# Recognition of a branched-chain amino acid aminotransferase by an antibody Fv

Target, a Bacillales branched-chain amino acid aminotransferase or possibly one domain of it: MKFHLLGEKTKVEIDVLAREYPNSSDYWDGNWVISNVKVEIPGYYVDFNASLRTDDIRDFVNDLKSMNRYLTGKAILKNLESFIHFEGEMDKLGHIDWSGETCYPAGSGAVLTFEFVSNQSYLEDLIKELEDITYVYPVIGES

Starting Fv: VH: QVQLVQSGAEVKKPGSSVKVSCKASGGSFTQNYIHWVRQAPGQGLEWIGRIFPELDYLNYNQKFKGRATITADKSTSTAYMELSSLRSEDTAVYYCARVYYEGDELYNYWGQGTLVTVSS VL: QIQLTQSPSSLSASVGDRVTITCSASSSEGKLYWYQQKPGKAPKAWIYYASNLASGVPSRFSGSGSGTDYTLTISSLQPEDFATYYCQQKKDQLSTFGGGTKVEIK

The site centres on a target loop running from Glu20 to Asp26, followed by helical Trp28 and Asp29. Strands contribute Leu17, Ile34 and Asn49 to Ser51, while other loops supply Glu81, Phe83 and Ala106. Acidic side chains thus lie among aromatic and aliphatic ones.

Antibody residues are prefixed VH or VL, and unprefixed residues belong to the target. Numbering is sequential along each chain. Each mutant is compared with the parent sequence, the best design up to that point. All structures and binding effects are computed predictions, and experiments might show otherwise.

## 1. VH G103D

As far as binding the target goes, VH G103D is predicted to be detrimental. In CDR-H3, VH Gly103 forms backbone-to-backbone hydrogen bonds with Asn23 and Ser25, whereas the mutant cannot be placed reliably on the target. So close an approach between main chains may leave little room for a side chain. Glycine stays.

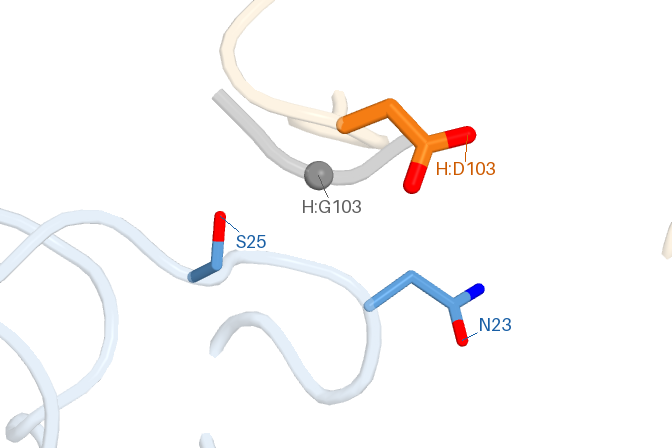
VH G103D, with the old residue in gray, the new side chain in orange, and target Asn23 and Ser25 in blue. Only one of the repeated predictions is pictured each time, with dashes for its possible hydrogen bonds; the text goes by what most predictions agree on, which may be fewer bonds.

## 2. VH D104Y

Relative to the parent sequence, VH D104Y is expected to be highly beneficial for binding. The CDR-H3 aspartate offers a backbone hydrogen bond to Ser25; tyrosine instead lies against Ser25 and Asp26. Hydrogen bonds also appear from VH Tyr57 to the Ser51 backbone and from VL Tyr49 to Asp26. The gain plausibly comes from replacing a negative charge near Asp26 with an uncharged packing surface. The mutation is carried forward.

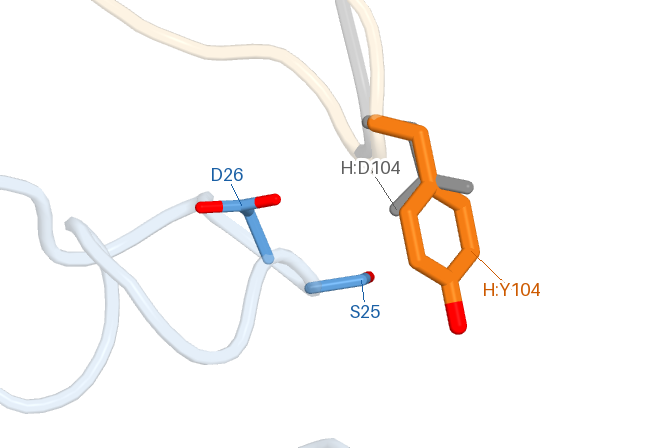
VH D104Y beside target Ser25 and Asp26.

## 3. VL D92K

Carrying VL D92K, the Fv is predicted to bind far worse than the parent sequence. VL Asp92, in CDR-L3, sits close to the like-charged Glu81, so lysine might seem a natural partner. Yet no dependable binding mode emerges, which suggests that opposite charge alone does not satisfy this position. The mutation is dropped.

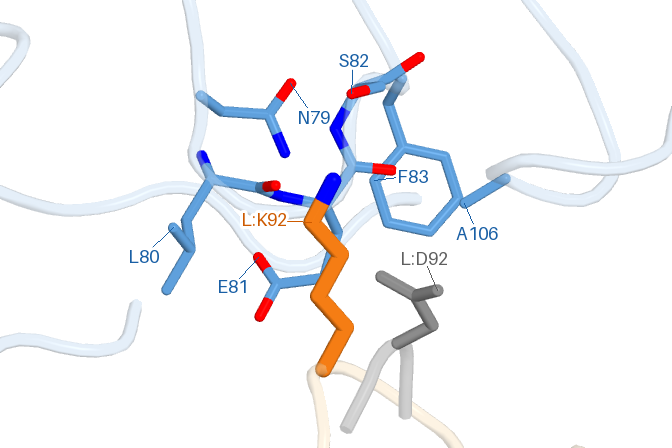
VL D92K overlaid on the parent pose, near target Leu80, Glu81, Phe83 and Ala106.

## 4. VH G103S

The VH G103S mutant's modelled grip on the target is much looser than before. Glycine pairs its backbone with Asn23 and Ser25, but with serine the arrangement of the complex becomes uncertain. Since both aspartate and the small, neutral serine fare badly, the position probably needs glycine's compactness or conformational freedom. The parent sequence stands.

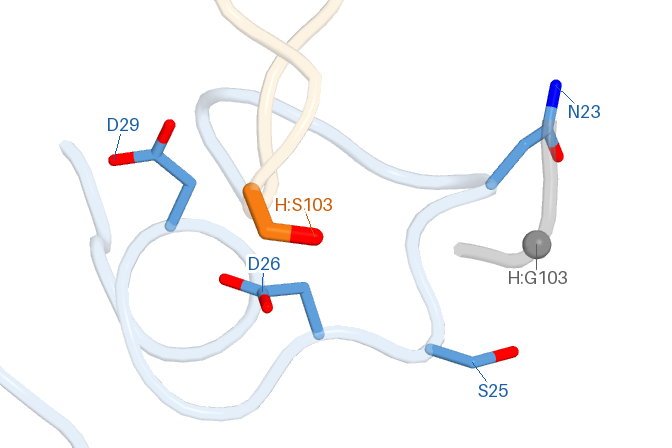
VH G103S superposed on the parent pose, with target Asn23, Ser25, Asp26 and Asp29.

## 5. VH V99P

If VH V99P is made, binding is expected to be much poorer. VH Val99 only grazes Tyr21, yet the mutant has no well-defined position on the target. Proline restricts the backbone and lacks an amide hydrogen, so it may distort CDR-H3 from its base. Valine is retained.

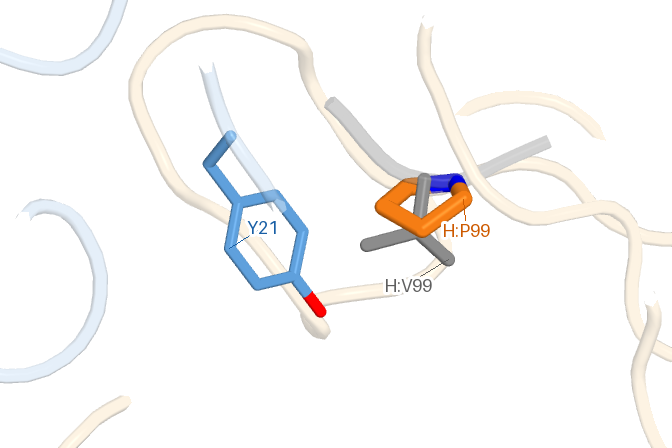
VH V99P laid over the parent pose, beside target Tyr21.

## 6. VH L55D and VL Y49S

For target binding, VH L55D with VL Y49S is predicted to be severely detrimental. In the parent sequence, VH Leu55 of CDR-H2 rests on Leu17 and Ile34. VL Tyr49 of CDR-L2 lies against Asp26 and Trp28 and hydrogen-bonds to Asp26 and Asp29. The mutant's contacts cannot be assigned with confidence. Charge on a hydrophobic patch, loss of the phenolic ring, or both could be responsible, and neither mutation is kept.

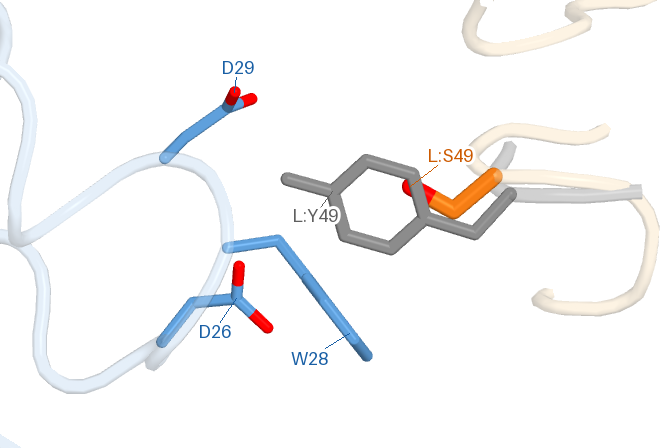
VL Y49S overlaid on the parent pose, with target Asp26, Trp28 and Asp29.

## 7. VH Y101F

Compared with the parent sequence, VH Y101F is expected to harm binding greatly. VH Tyr101, in CDR-H3, nestles among Tyr21, Ser24, Asp26 and Asp29 and hydrogen-bonds to the last of these. Phenylalanine lacks only the hydroxyl, yet gives no trustworthy complex. The bond to Asp29 therefore appears important, and tyrosine stays.

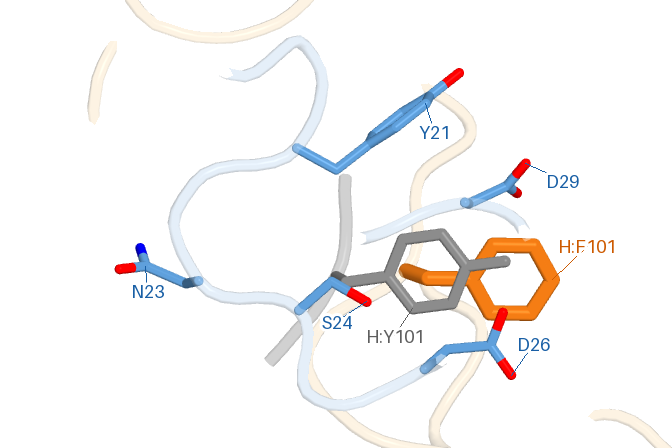
VH Y101F superposed on the parent pose, among target Tyr21, Ser24, Asp26 and Asp29.

## 8. VL D92Y

With VL D92Y, the Fv is predicted to bind better than the parent sequence. The like-charge pairing with Glu81 disappears. Tyrosine hydrogen-bonds to that residue through its own backbone and settles against Glu81, Ala106 and Gly107. Given the lysine result, the ring's fit probably matters beyond any relief of repulsion. This mutant becomes the parent sequence.

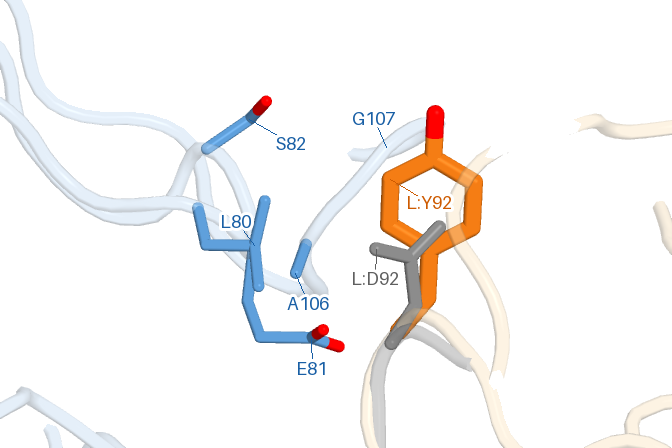
VL D92Y with target Glu81, Ala106 and Gly107.

## 9. VL E29K

The VL E29K mutant's computed hold on the target is about as tight as before. Neither glutamate nor lysine makes a persistent target contact from this CDR-L1 position, which is presumably why reversing the charge matters so little. The mutation is not adopted.

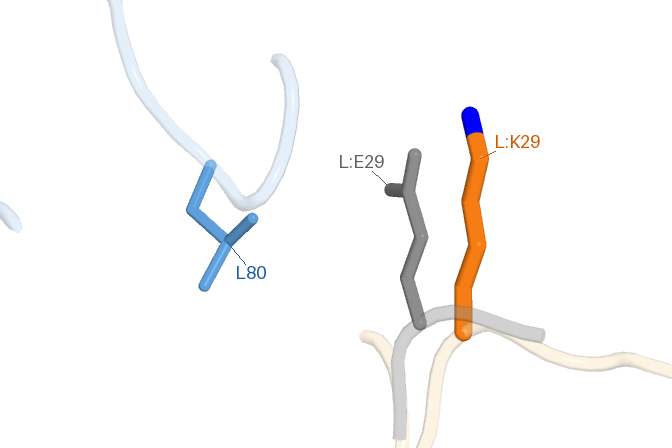
VL E29K shown with target Leu80.

## 10. VL Q93K

If VL Q93K is introduced, predicted binding is far poorer. VL Gln93, in CDR-L3, touches Ser51, Glu81 and Phe83, hydrogen-bonding to Ser51 and, through its backbone, to Glu81. The lysine mutant finds no convincing orientation. An amide can both donate and accept hydrogen bonds, and may suit this spot better than a longer, charged donor. Glutamine remains.

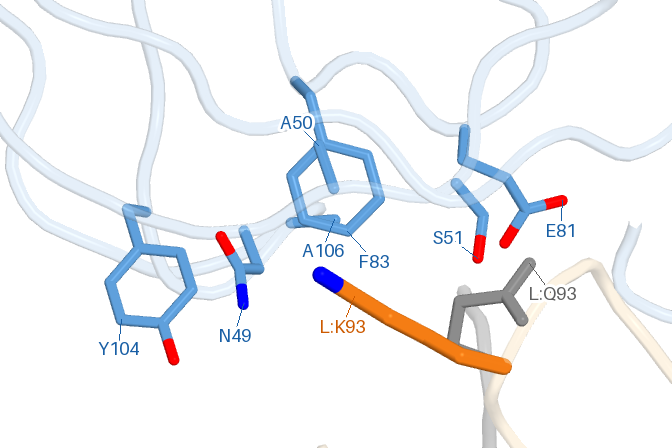
VL Q93K laid over the parent pose, near target Ala50, Ser51, Glu81 and Phe83.

## 11. VL Y33S

As far as binding goes, VL Y33S is modelled as roughly neutral. VL Tyr33, in CDR-L1, only brushes Asp29 in this parent sequence, and serine makes no lasting contact. There seems to be little to lose by removing the ring. With nothing gained either, tyrosine stays.

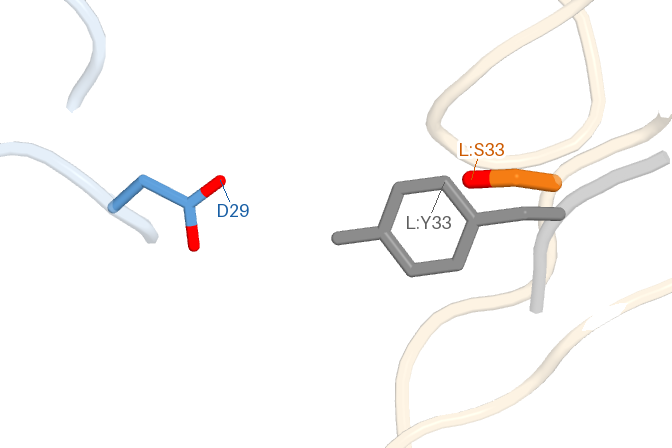
VL Y33S shown with target Asp29.

## 12. VH L55M and VH Y101L

Relative to the parent sequence, VH L55M with VH Y101L is expected to be strongly detrimental to binding. The original leucine covers Leu17 and Ile34, while the tyrosine meets Tyr21 and Ser24 and bonds to Asp29. How the mutant would sit is unresolved. The VH Y101F result makes loss of the tyrosine a plausible cause, but methionine's own effect is unknown. Both mutations are discarded.

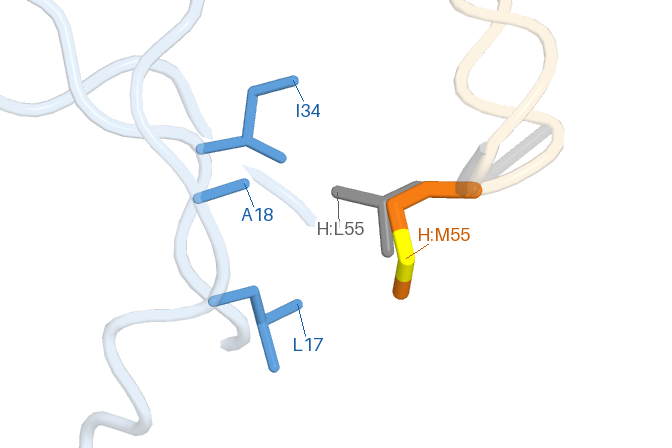
VH L55M overlaid on the parent pose, with target Leu17, Ala18 and Ile34.

## 13. VH Y33W and VL N52R

Carrying VH Y33W and VL N52R, the Fv is predicted to bind better than the parent sequence. In CDR-H1, VH Tyr33 hydrogen-bonds to Glu20 and lies against Glu20 and Tyr21. Tryptophan preserves that packing, extends it to Ile34 and bonds to the Glu20 backbone instead. In CDR-L2, VL Asn52 has no stable contact, and arginine only just reaches Asp26.

The neighbours adjust as well. VH Arg50 gains a salt bridge with Glu20, while VH Phe52 loses contact with Glu20 and VH Leu55 with Ile34. VH Tyr57 now touches Leu17 and trades its bond to the Ser51 backbone for one to that of Ser35.

The indole may free the Glu20 carboxylate for the salt bridge, and VL Arg52 may complement the acidic surface. Their contributions cannot be separated, and both are carried forward.

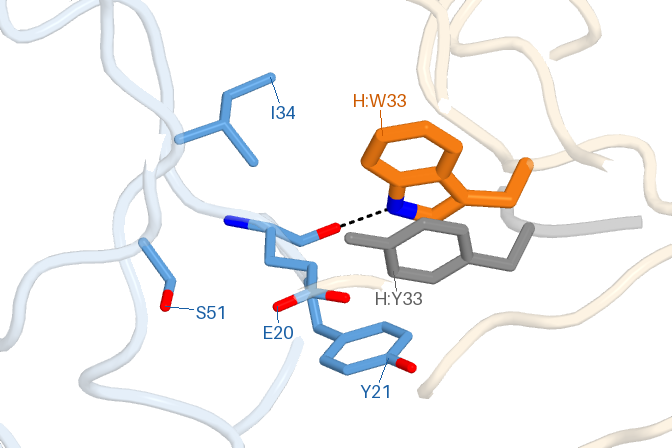
VH Y33W with target Glu20, Tyr21, Ile34 and Ser51.

## 14. VL Y92L

The VL Y92L mutant's modelled grip is much looser than before. Leucine keeps the backbone bond to Glu81 and the packing against Glu81 and Ala106, but exchanges Gly107 for Phe83. VL Gln93 gains a hydrogen bond to Ser51. A flat ring may fit against Gly107 better than a branched chain, although these modest changes do not explain so large a loss. Tyrosine is retained.

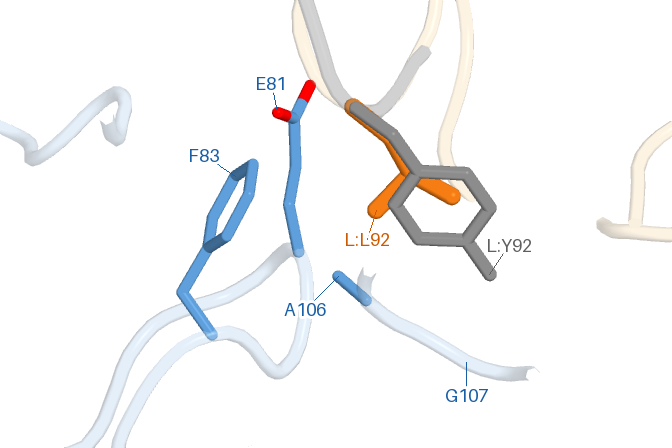
VL Y92L among target Glu81, Phe83, Ala106 and Gly107.

## 15. VH Y104L

If VH Y104L is made, binding is expected to be comparable. Leucine gives up tyrosine's contact with Ser25 but still leans on Asp26, and VH Gly103 gains a backbone hydrogen bond to Ser25. The earlier advantage over aspartate thus seems to reflect uncharged bulk more than aromaticity. The parent sequence is unchanged.

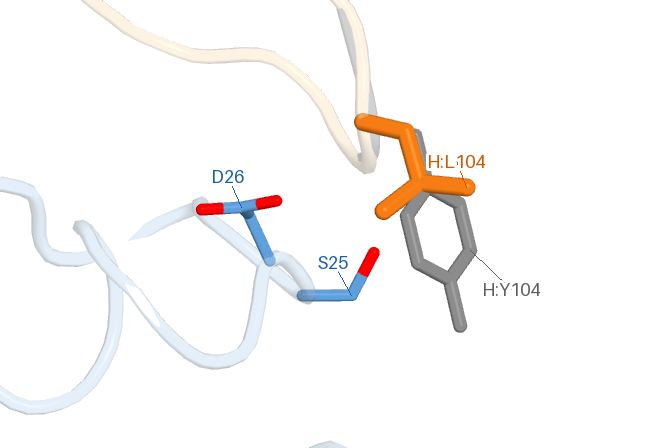
VH Y104L beside target Ser25 and Asp26.

## 16. VH L55Y

In terms of predicted binding, VH L55Y is detrimental. Leucine touches Leu17; tyrosine adds contact with Ala18 and a hydrogen bond to the Leu17 backbone. VH Phe52 regains Glu20, and VH Tyr57 leaves Leu17 to meet Ala50 and bond to the Ser51 backbone. However, VH Trp33 loses both its Ile34 contact and its bond to the Glu20 backbone. Accommodating the larger ring may cost more than it brings, and leucine stays.

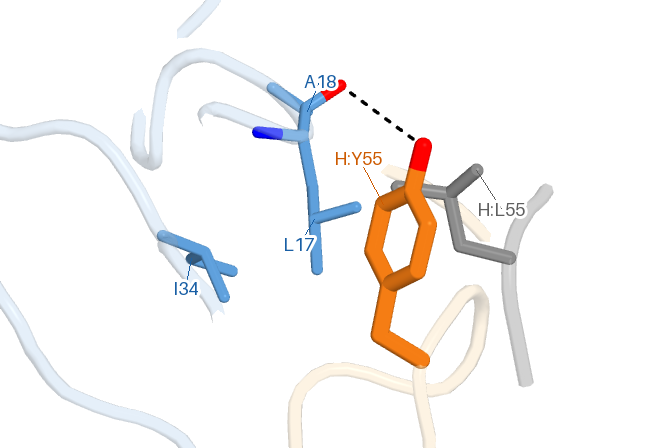
VH L55Y with target Leu17, Ala18 and Ile34.

## 17. VH E102A

Relative to the parent sequence, VH E102A is expected to weaken binding sharply. Glutamate and alanine alike make only glancing contact with Asn23, so the contacts do not account for the result. An effect on the conformation of CDR-H3 is one possibility. Glutamate is kept.

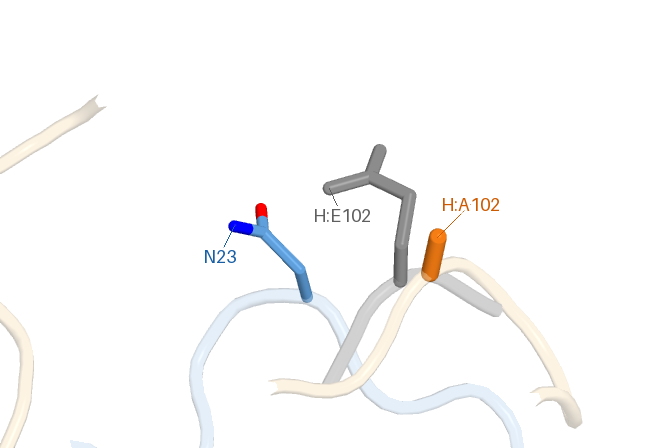
VH E102A beside target Asn23.

## The resulting Fv

The best design overall: VH: QVQLVQSGAEVKKPGSSVKVSCKASGGSFTQNWIHWVRQAPGQGLEWIGRIFPELDYLNYNQKFKGRATITADKSTSTAYMELSSLRSEDTAVYYCARVYYEGYELYNYWGQGTLVTVSS VL: QIQLTQSPSSLSASVGDRVTITCSASSSEGKLYWYQQKPGKAPKAWIYYASRLASGVPSRFSGSGSGTDYTLTISSLQPEDFATYYCQQKKYQLSTFGGGTKVEIK

It carries VH Y33W, VH D104Y, VL N52R and VL D92Y. Its interface is modelled with confidence, and it is predicted to bind far better than the starting Fv.

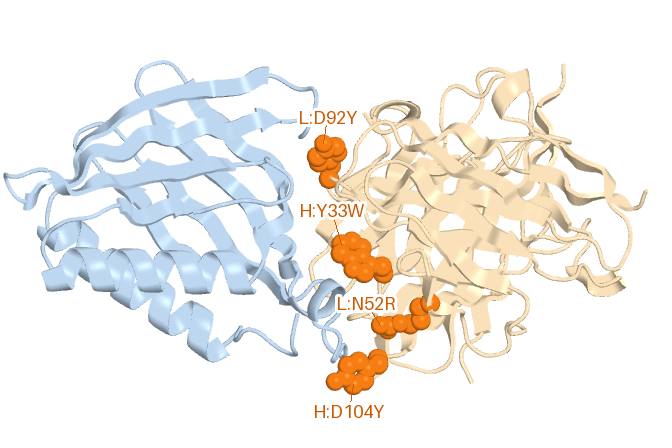
The final complex, with the target in pale blue, the Fv in pale orange and the side chains that differ from the start as orange spheres.

## What the target asks of a binder

Along the stretch from Tyr21 to Asp29, the predictions favor a closely fitted CDR-H3. VH Tyr101 offers its hydroxyl to Asp29, VH Gly103 pairs with the target backbone, and VH position 104 takes a bulky, uncharged residue such as tyrosine or leucine. VH Val99 and VH Glu102 are worth preserving despite their slight contacts.

Around this core, the models favor tyrosine at VL 92, glutamine at VL 93, leucine over tyrosine at VH 55, and VH Trp33 together with VL Arg52. In the final complex, VH Arg50 and VL Lys90 form salt bridges with Glu20, VH Tyr57 spans the strands, and VL Tyr49 engages Trp28 and Asp29, although none of these four is tested alone.

The predictions argue against adding a side chain at VH 103, placing proline at VH 99, removing the hydroxyl at VH 101, or leaving aspartate beside Asp26 or Glu81. They also disfavor lysine at VL 92 or VL 93: acidic as it is, this part of the target appears to prefer neutral side chains that pack closely and form hydrogen bonds.